# Reading a nanobody interface on a Streptomyces transport protein

The target is a predicted transport protein from Streptomyces, and the sequence shown may be one domain of it.

Target sequence: MRLRHRSRSSESAEHLKELYADLDELLLSHRDVLKEPQLHYVAYRRIMNVATVRVQPRNRLLVVNLRLDPETVELREGFSRDMRGLGALGIRHGVEVRIGSREDLEQAADLIQRSVEAA

Starting nanobody: QVQLAESGGGLVQAGGSLRLSCAASGRTEGFSINGWFRQAPGKERDFVAGILRRSGLTYYADSVKGRFTITRDNYKNTLYLQMDSLKPEDTAVYYCKGLLYHPDTDEYSEVWGQGTLVTVSS

Predicted structure:
Amino acid sequence: MRLRHRSRSSESAEHLKELYADLDELLLSHRDVLKEPQLHYVAYRRIMNVATVRVQPRNRLLVVNLRLDPETVELREGFSRDMRGLGALGIRHGVEVRIGSREDLEQAADLIQRSVEAA
Amino acid sequence: QVQLAESGGGLVQAGGSLRLSCAASGRTEGFSINGWFRQAPGKERDFVAGILRRSGLTYYADSVKGRFTITRDNYKNTLYLQMDSLKPEDTAVYYCKGLLYHPDTDEYSEVWGQGTLVTVSS
Repeated sequence: MRLRHRSRSSESAEHLKELYADLDELLLSHRDVLKEPQLHYVAYRRIMNVATVRVQPRNRLLVVNLRLDPETVELREGFSRDMRGLGALGIRHGVEVRIGSREDLEQAADLIQRSVEAA
Repeated sequence: QVQLAESGGGLVQAGGSLRLSCAASGRTEGFSINGWFRQAPGKERDFVAGILRRSGLTYYADSVKGRFTITRDNYKNTLYLQMDSLKPEDTAVYYCKGLLYHPDTDEYSEVWGQGTLVTVSS
């Protein structure tokens, strides 16, 4: 059996870039969504911010804040959390989702769509 | 330049199945069909299912997960929506959407079909 050794940071960087590309395509696949890169995050906006994306390479995560009422979401520990009152990045009532895998992105996709379509 | 045509809608009893098709014609270079939406009477158009162009990752509205399946045939320029375990609340006009990517501006142009009616009776 042949073992393949790759740097953990190199594999993680490629994985995270692929996740980001998929998330970016998902967000930009809607009419009138504008991508606005900021110093430490990327904003996606229609009339107002519908999503902000922070890349956390050390944690191997995309951290996404969505414009959603947390009371309408089944929050799941380790994946999504209530961000009301935290005022994150121009989103007053929001849900934070953490995306570290394709499965996470698939689970987040309905929430992302709801946020974009509500704006 | 690009036209989308949905087909496969109709009347079906609750618990039944339908398969929708969406065919693209015309100039399809740089164009992909990538999503289904629906609009019930008196409501706004809602997302149903999508498929990413590059990765082929599929994603669904929570209300249809486990019941609906989106697939794409790139050789036929056709998008499908298999709808199983249909409920009366699935009654709507179903639309497919395609996107033309513009690399110069990093923006998409949307193209919509005219819709196909799905009626689910109880």

Whether these designs bind, and how well, was judged by computation from predicted interfaces, and nothing here has been measured. Residue numbers simply count along each chain as shown.

## CDR2 beside D22, E25 and L26

The first variant is R53K, in the binder's CDR2. It is predicted to bind more tightly than the starting design and becomes the best design so far. Before and after the change, residue 53 uses its own backbone to hydrogen-bond the target's E25, so that contact cannot account for the gain. The differences appear elsewhere: the binder's F37 now packs against the target's R31, and K97 adds hydrogen bonds to the backbones of L28 and H30. Why so conservative a swap would bring these about is not clear from the contacts.

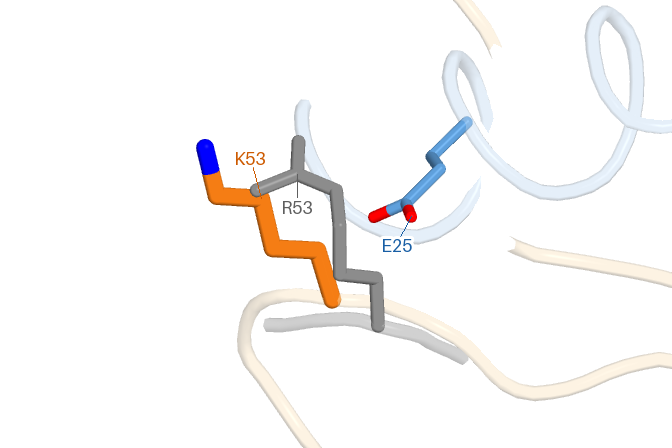
R53K beside the target's E25, with the old side chain in gray, the new one in orange and the target residue in blue. The close-ups each come from a single predicted structure, whose polar contacts are dashed; a bond that most other predictions lack is treated as absent in the text.

The next variant, L52I/R54G, changes two CDR2 neighbors at once. It scores far below the best design so far, and R53K stands. In that design L52 packs against the target's D22, E25 and L26, while R54 makes only light contact with D22 and E25. With both changes, the model no longer settles on a trustworthy placement, so the new contacts cannot be read. Glycine removes a positive charge from an acidic patch, which may contribute, but the pair cannot be separated here.

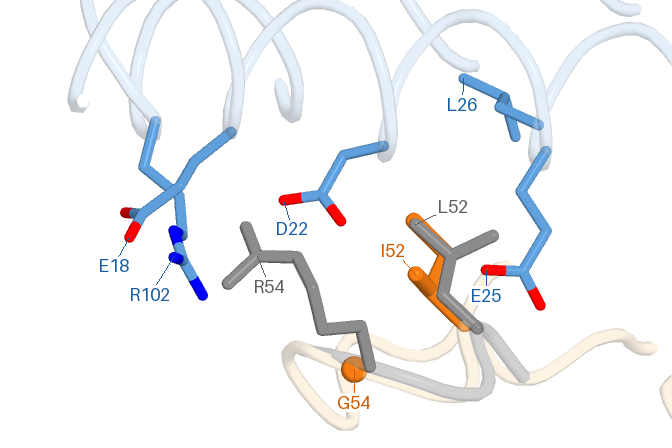
L52I and R54G laid onto the earlier design's pose, near the target's E18, D22, E25, L26 and R102.

L52F/K97S joins a CDR2 change to one in CDR3. Computed binding goes down sharply, and the variant is dropped. L52 starts with its packing on D22, E25 and L26; the side chain of K97 hydrogen-bonds the backbones of L28, S29 and H30 and also packs on S29. Neither new residue has a reliable modelled position. Serine is too short to reach as lysine does, and phenylalanine is bulkier than leucine, so either change could be responsible.

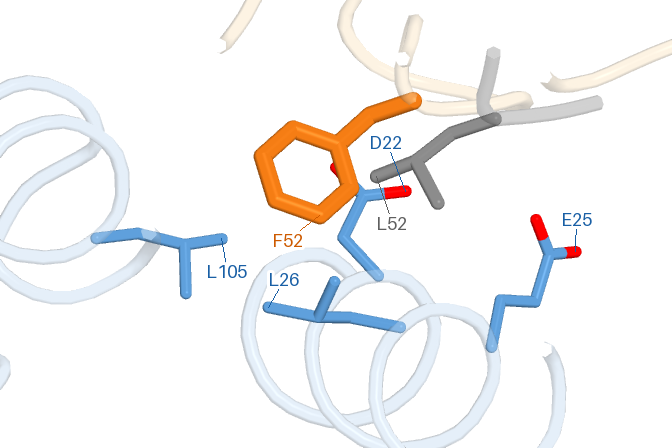
L52F near the target's D22, E25, L26 and L105.

In N34S/L52N, a CDR1 change accompanies another substitution at 52. This variant too is predicted to bind far more weakly, leaving the best design so far unchanged. N34 had packed on the target's S29, and L52 on D22, E25 and L26. Again the predicted complex is too uncertain to show what replaces those contacts. Asparagine is polar where leucine offered a greasy surface to L26, a plausible cost, though the loss of N34 may matter as well.

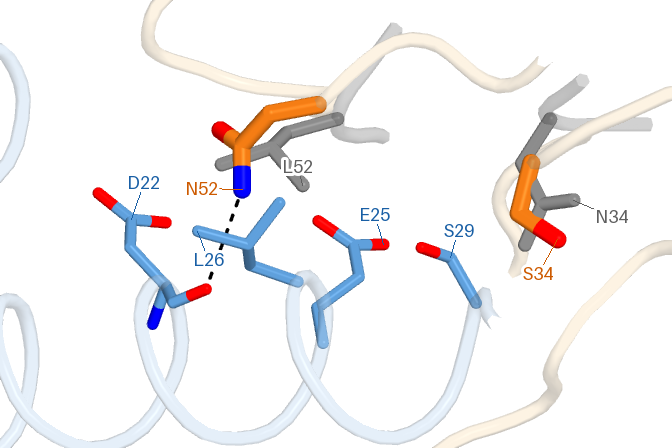
L52N and N34S near the target's D22, E25, L26 and S29.

R54K is a single change that keeps the positive charge. Even so, it scores far below the best design so far and is not kept. R54 touches D22 and E25 only lightly in the model, and the lysine variant has no dependable pose to compare. Charge alone evidently does not satisfy the prediction at this position. Arginine's broader, flatter charged group may suit the acidic surface better, but the contacts seen do not explain so large a drop.

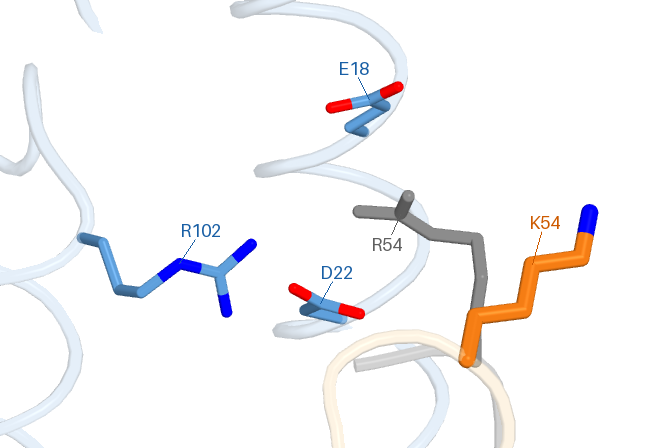
R54K near the target's E18, D22 and R102.

## Positions 57 and 55, with neighbors in CDR1 and CDR3

L57F/E107R pairs an aromatic residue in CDR2 with a charge reversal in CDR3. It is predicted to bind more tightly and becomes the best design so far. L57 packed on the target's E106; F57 keeps that contact and adds A109. At 107, glutamate had no steady contact with the target, and arginine only brushes L34. The larger aromatic surface is the more visible difference, but the two changes were made together and the credit cannot be assigned.

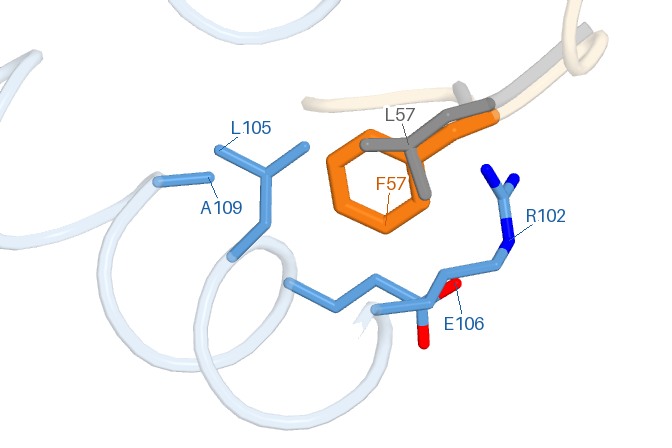
L57F near the target's R102, L105, E106 and A109.

S32E/S55T changes CDR1 and CDR2 together. Its predicted binding is better again, so both changes are carried forward. S55 had lain only loosely near D22 and R102, whereas T55 packs on R102. Residue 32 has no steady target contact as either serine or glutamate. Meanwhile, L52 gives up its packing on D22. Threonine's extra methyl group may help it cover R102, though a less direct effect of E32 cannot be excluded.

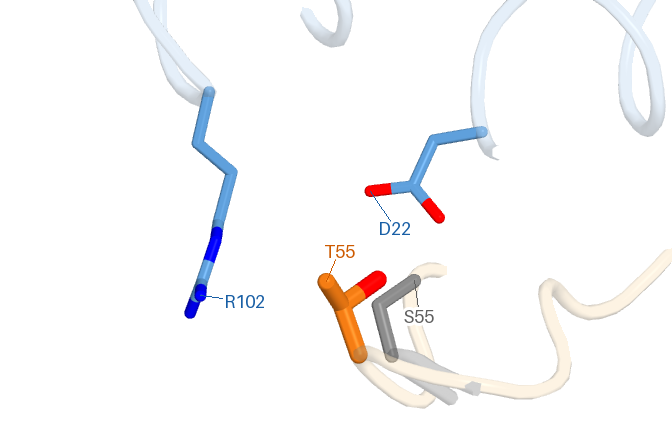
S55T near the target's D22 and R102.

## CDR3 above D24 and L28

Y108R, alone in CDR3, scores about level with the best design so far, which is retained. Y108 packs on the target's L28. Arginine keeps that packing and adds a salt bridge with D24, yet the computed result barely moves. One reading is that the new charge pairing is offset by the loss of tyrosine's aromatic ring.

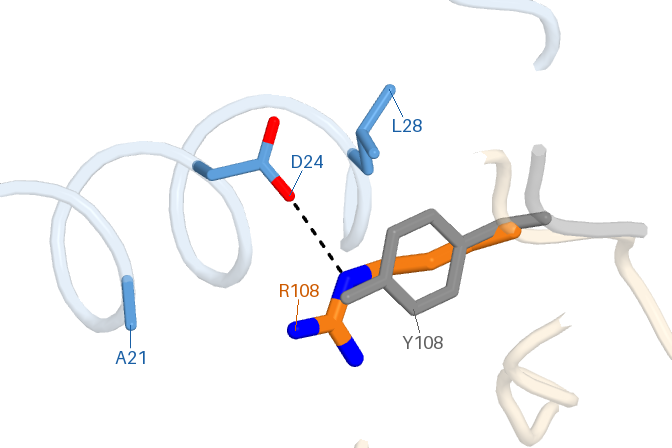
Y108R near the target's A21, D24 and L28.

## CDR2 around L26 and S29

L52I/Y59R alters two CDR2 residues that both pack on the target's L26. The variant is predicted to bind far more weakly and goes no further. On paper its contacts look sound: I52 packs on D22, E25 and L26, while R59 packs on L26 and A109 and hydrogen-bonds S29 and H30. Y59 had packed on L26 and hydrogen-bonded S29. Even the nearby repulsion between the binder's D62 and the target's D110 is gone. The listed contacts therefore do not explain the fall; the loss of tyrosine's aromatic ring is one possible factor.

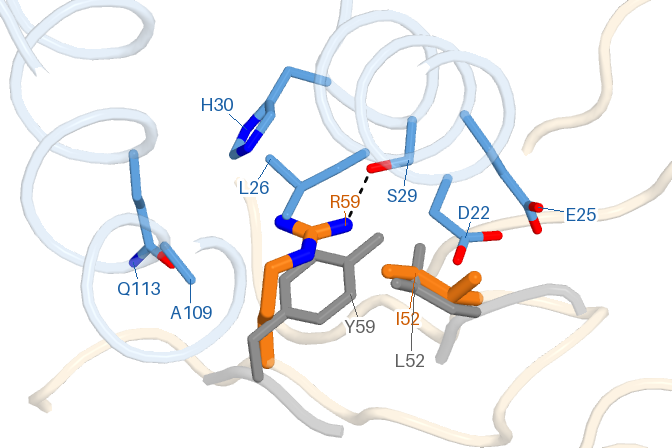
Y59R and L52I near the target's D22, E25, L26, S29, H30, A109 and Q113.

L52K tests position 52 by itself. It falls far below the best design so far, which does not change. Leucine packs on E25 and L26, but with lysine the modelled complex loses its confident placement. Nearby acids might seem to invite a positive charge, yet a charged chain is a poor substitute for leucine's greasy contact with L26, which is the likelier problem.

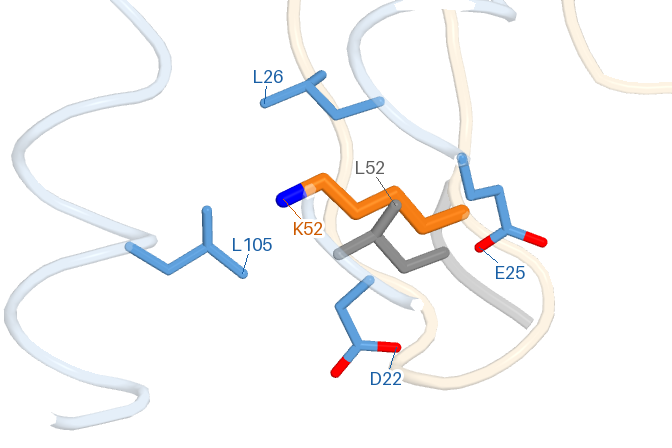
L52K near the target's D22, E25, L26 and L105.

## CDR2 on the second helix and CDR3 on the loop

F57K/E110N places one change at each of two separate contacts. Computed binding drops a long way, and the variant is set aside. F57 packs on E106 and A109; K57 gains a salt bridge with E106 but loses A109. E110 hydrogen-bonds the backbone of D32 despite the like charge between them, and N110 makes only faint contact with L28, D32 and V33. Elsewhere, R54 loses its salt bridge with E18, while Y59 and K97 lose hydrogen bonds to S29. New contacts, including a backbone hydrogen bond from R54 to E25, do not make up the difference. A salt bridge may be a poor trade for aromatic packing, but E110N clouds the comparison.

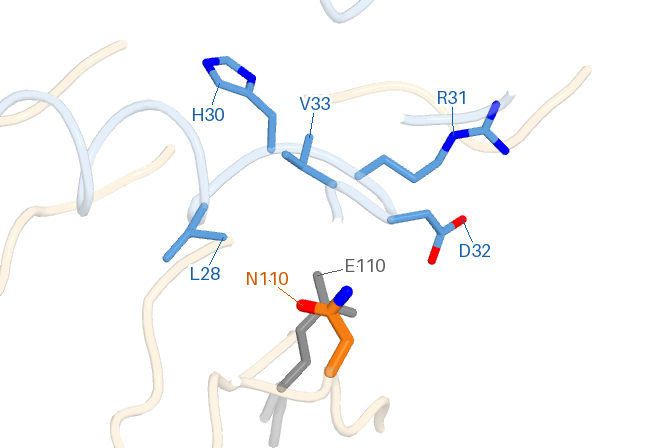
E110N near the target's L28, H30, R31, D32 and V33.

Y59S removes most of one CDR2 side chain. On its own, this change is predicted to weaken binding greatly, and tyrosine stays. Y59 packs on L26 and hydrogen-bonds S29; S59 scarcely reaches L26 and Q113. K97 also stops packing on S29, while E110 gains packing on R31. Serine is probably too small to replace either the ring's surface or its reach.

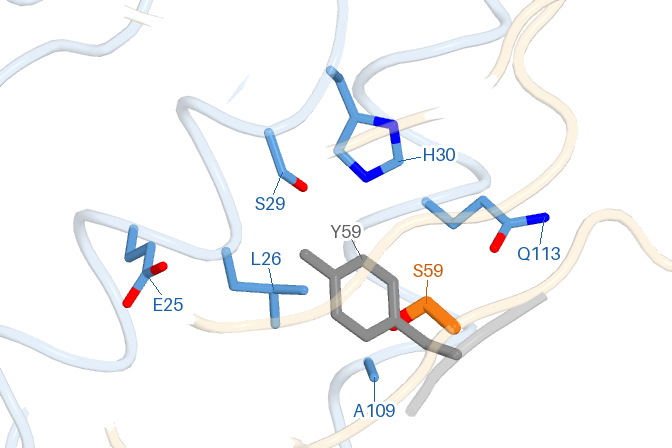
Y59S near the target's E25, L26, S29, H30, A109 and Q113.

F57M keeps position 57 greasy but not aromatic. The variant scores below the best design so far, a plain loss rather than a collapse, and is not adopted. F57 packs on E106 and A109, while M57 keeps E106, picks up L105 and loses A109. Since both side chains are apolar, the flat aromatic face seems to count for something here.

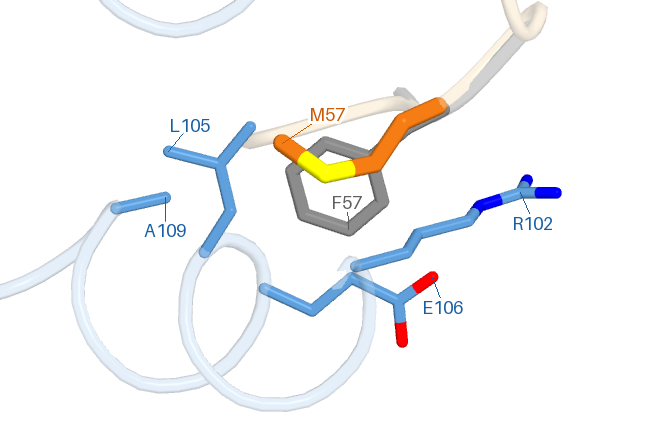
F57M near the target's R102, L105, E106 and A109.

K53Y/T55L makes two CDR2 side chains larger or greasier. Its predicted binding is far weaker, and the best design so far holds. K53 had contributed a backbone hydrogen bond to E25, and T55 its packing on R102; neither replacement can be placed with confidence. Tyrosine gives up a positive charge beside acidic residues, and leucine is bulkier than threonine. Either could hurt, and the pair does not say which.

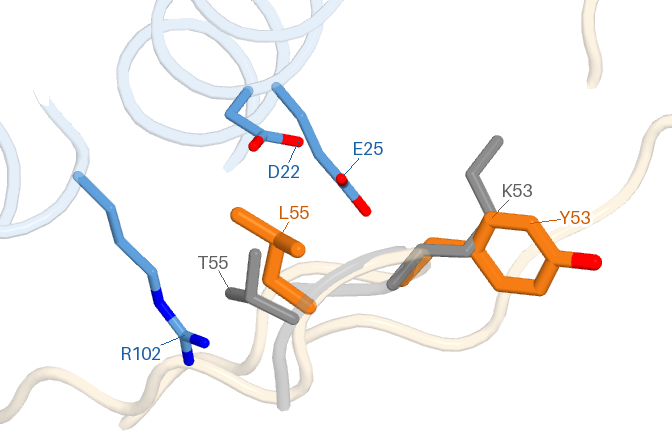
T55L and K53Y near the target's D22, E25 and R102.

L52I/E110H returns to both CDR2 and CDR3. It comes out roughly even with the best design so far and does not replace it. I52 packs on D22 and E25 but no longer on L26. H110 packs on D32 and hydrogen-bonds the backbone of V33, where E110 had bonded the backbone of D32. K97 loses hydrogen bonds to S29 and H30. Histidine eases the like charge beside D32, which may balance losses elsewhere.

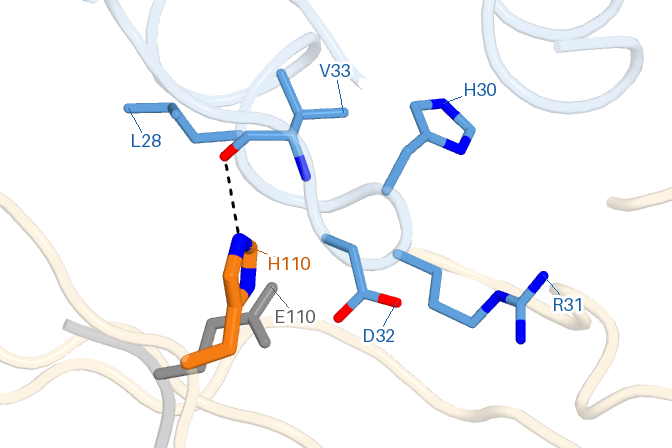
E110H near the target's L28, H30, R31, D32 and V33.

## The assembled interface

The overall best design carries R53K, L57F/E107R and S32E/S55T, and is predicted to bind far more tightly than the starting nanobody.

Best design: QVQLAESGGGLVQAGGSLRLSCAASGRTEGFEINGWFRQAPGKERDFVAGILKRTGFTYYADSVKGRFTITRDNYKNTLYLQMDSLKPEDTAVYYCKGLLYHPDTDRYSEVWGQGTLVTVSS

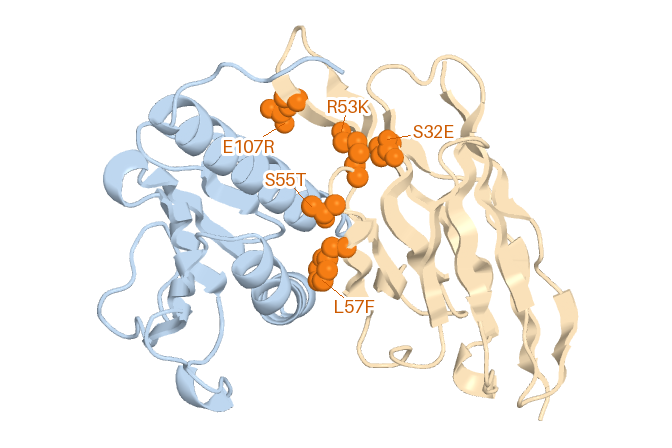
The whole complex, with the target in pale blue, the binder in pale orange and the side chains that differ from the start as orange spheres.

## What this target wants from a binder

The predictions favor a CDR2 that combines greasy, aromatic and positively charged residues. Position 52 wants a medium-sized aliphatic side chain against E25 and L26. Leucine is the safest choice; isoleucine is tolerated alongside E110H, and lysine fails by itself. Position 54 wants arginine, which in the best design forms salt bridges with E18 and D22, and lysine is no substitute.

Position 57 favors phenylalanine over E106 and A109, with methionine predicted to be weaker. Position 59 favors tyrosine, which packs on L26 and bonds S29; serine is too little, and arginine fails when paired with L52I. Lysine at 53 is preferred to arginine, although the visible contact there comes from the backbone. Threonine at 55 suits R102, but its benefit was never separated from that of S32E.

In CDR3, K97 reaches the backbones of L28, S29 and H30 and is best kept, though its only replacement was tested alongside L52F. Position 108 accepts tyrosine or arginine about equally, and position 110 appears to accept glutamate or histidine. The main things to avoid are polar or charged replacements for L52, shrinking Y59, and assuming that a new salt bridge will repay lost packing.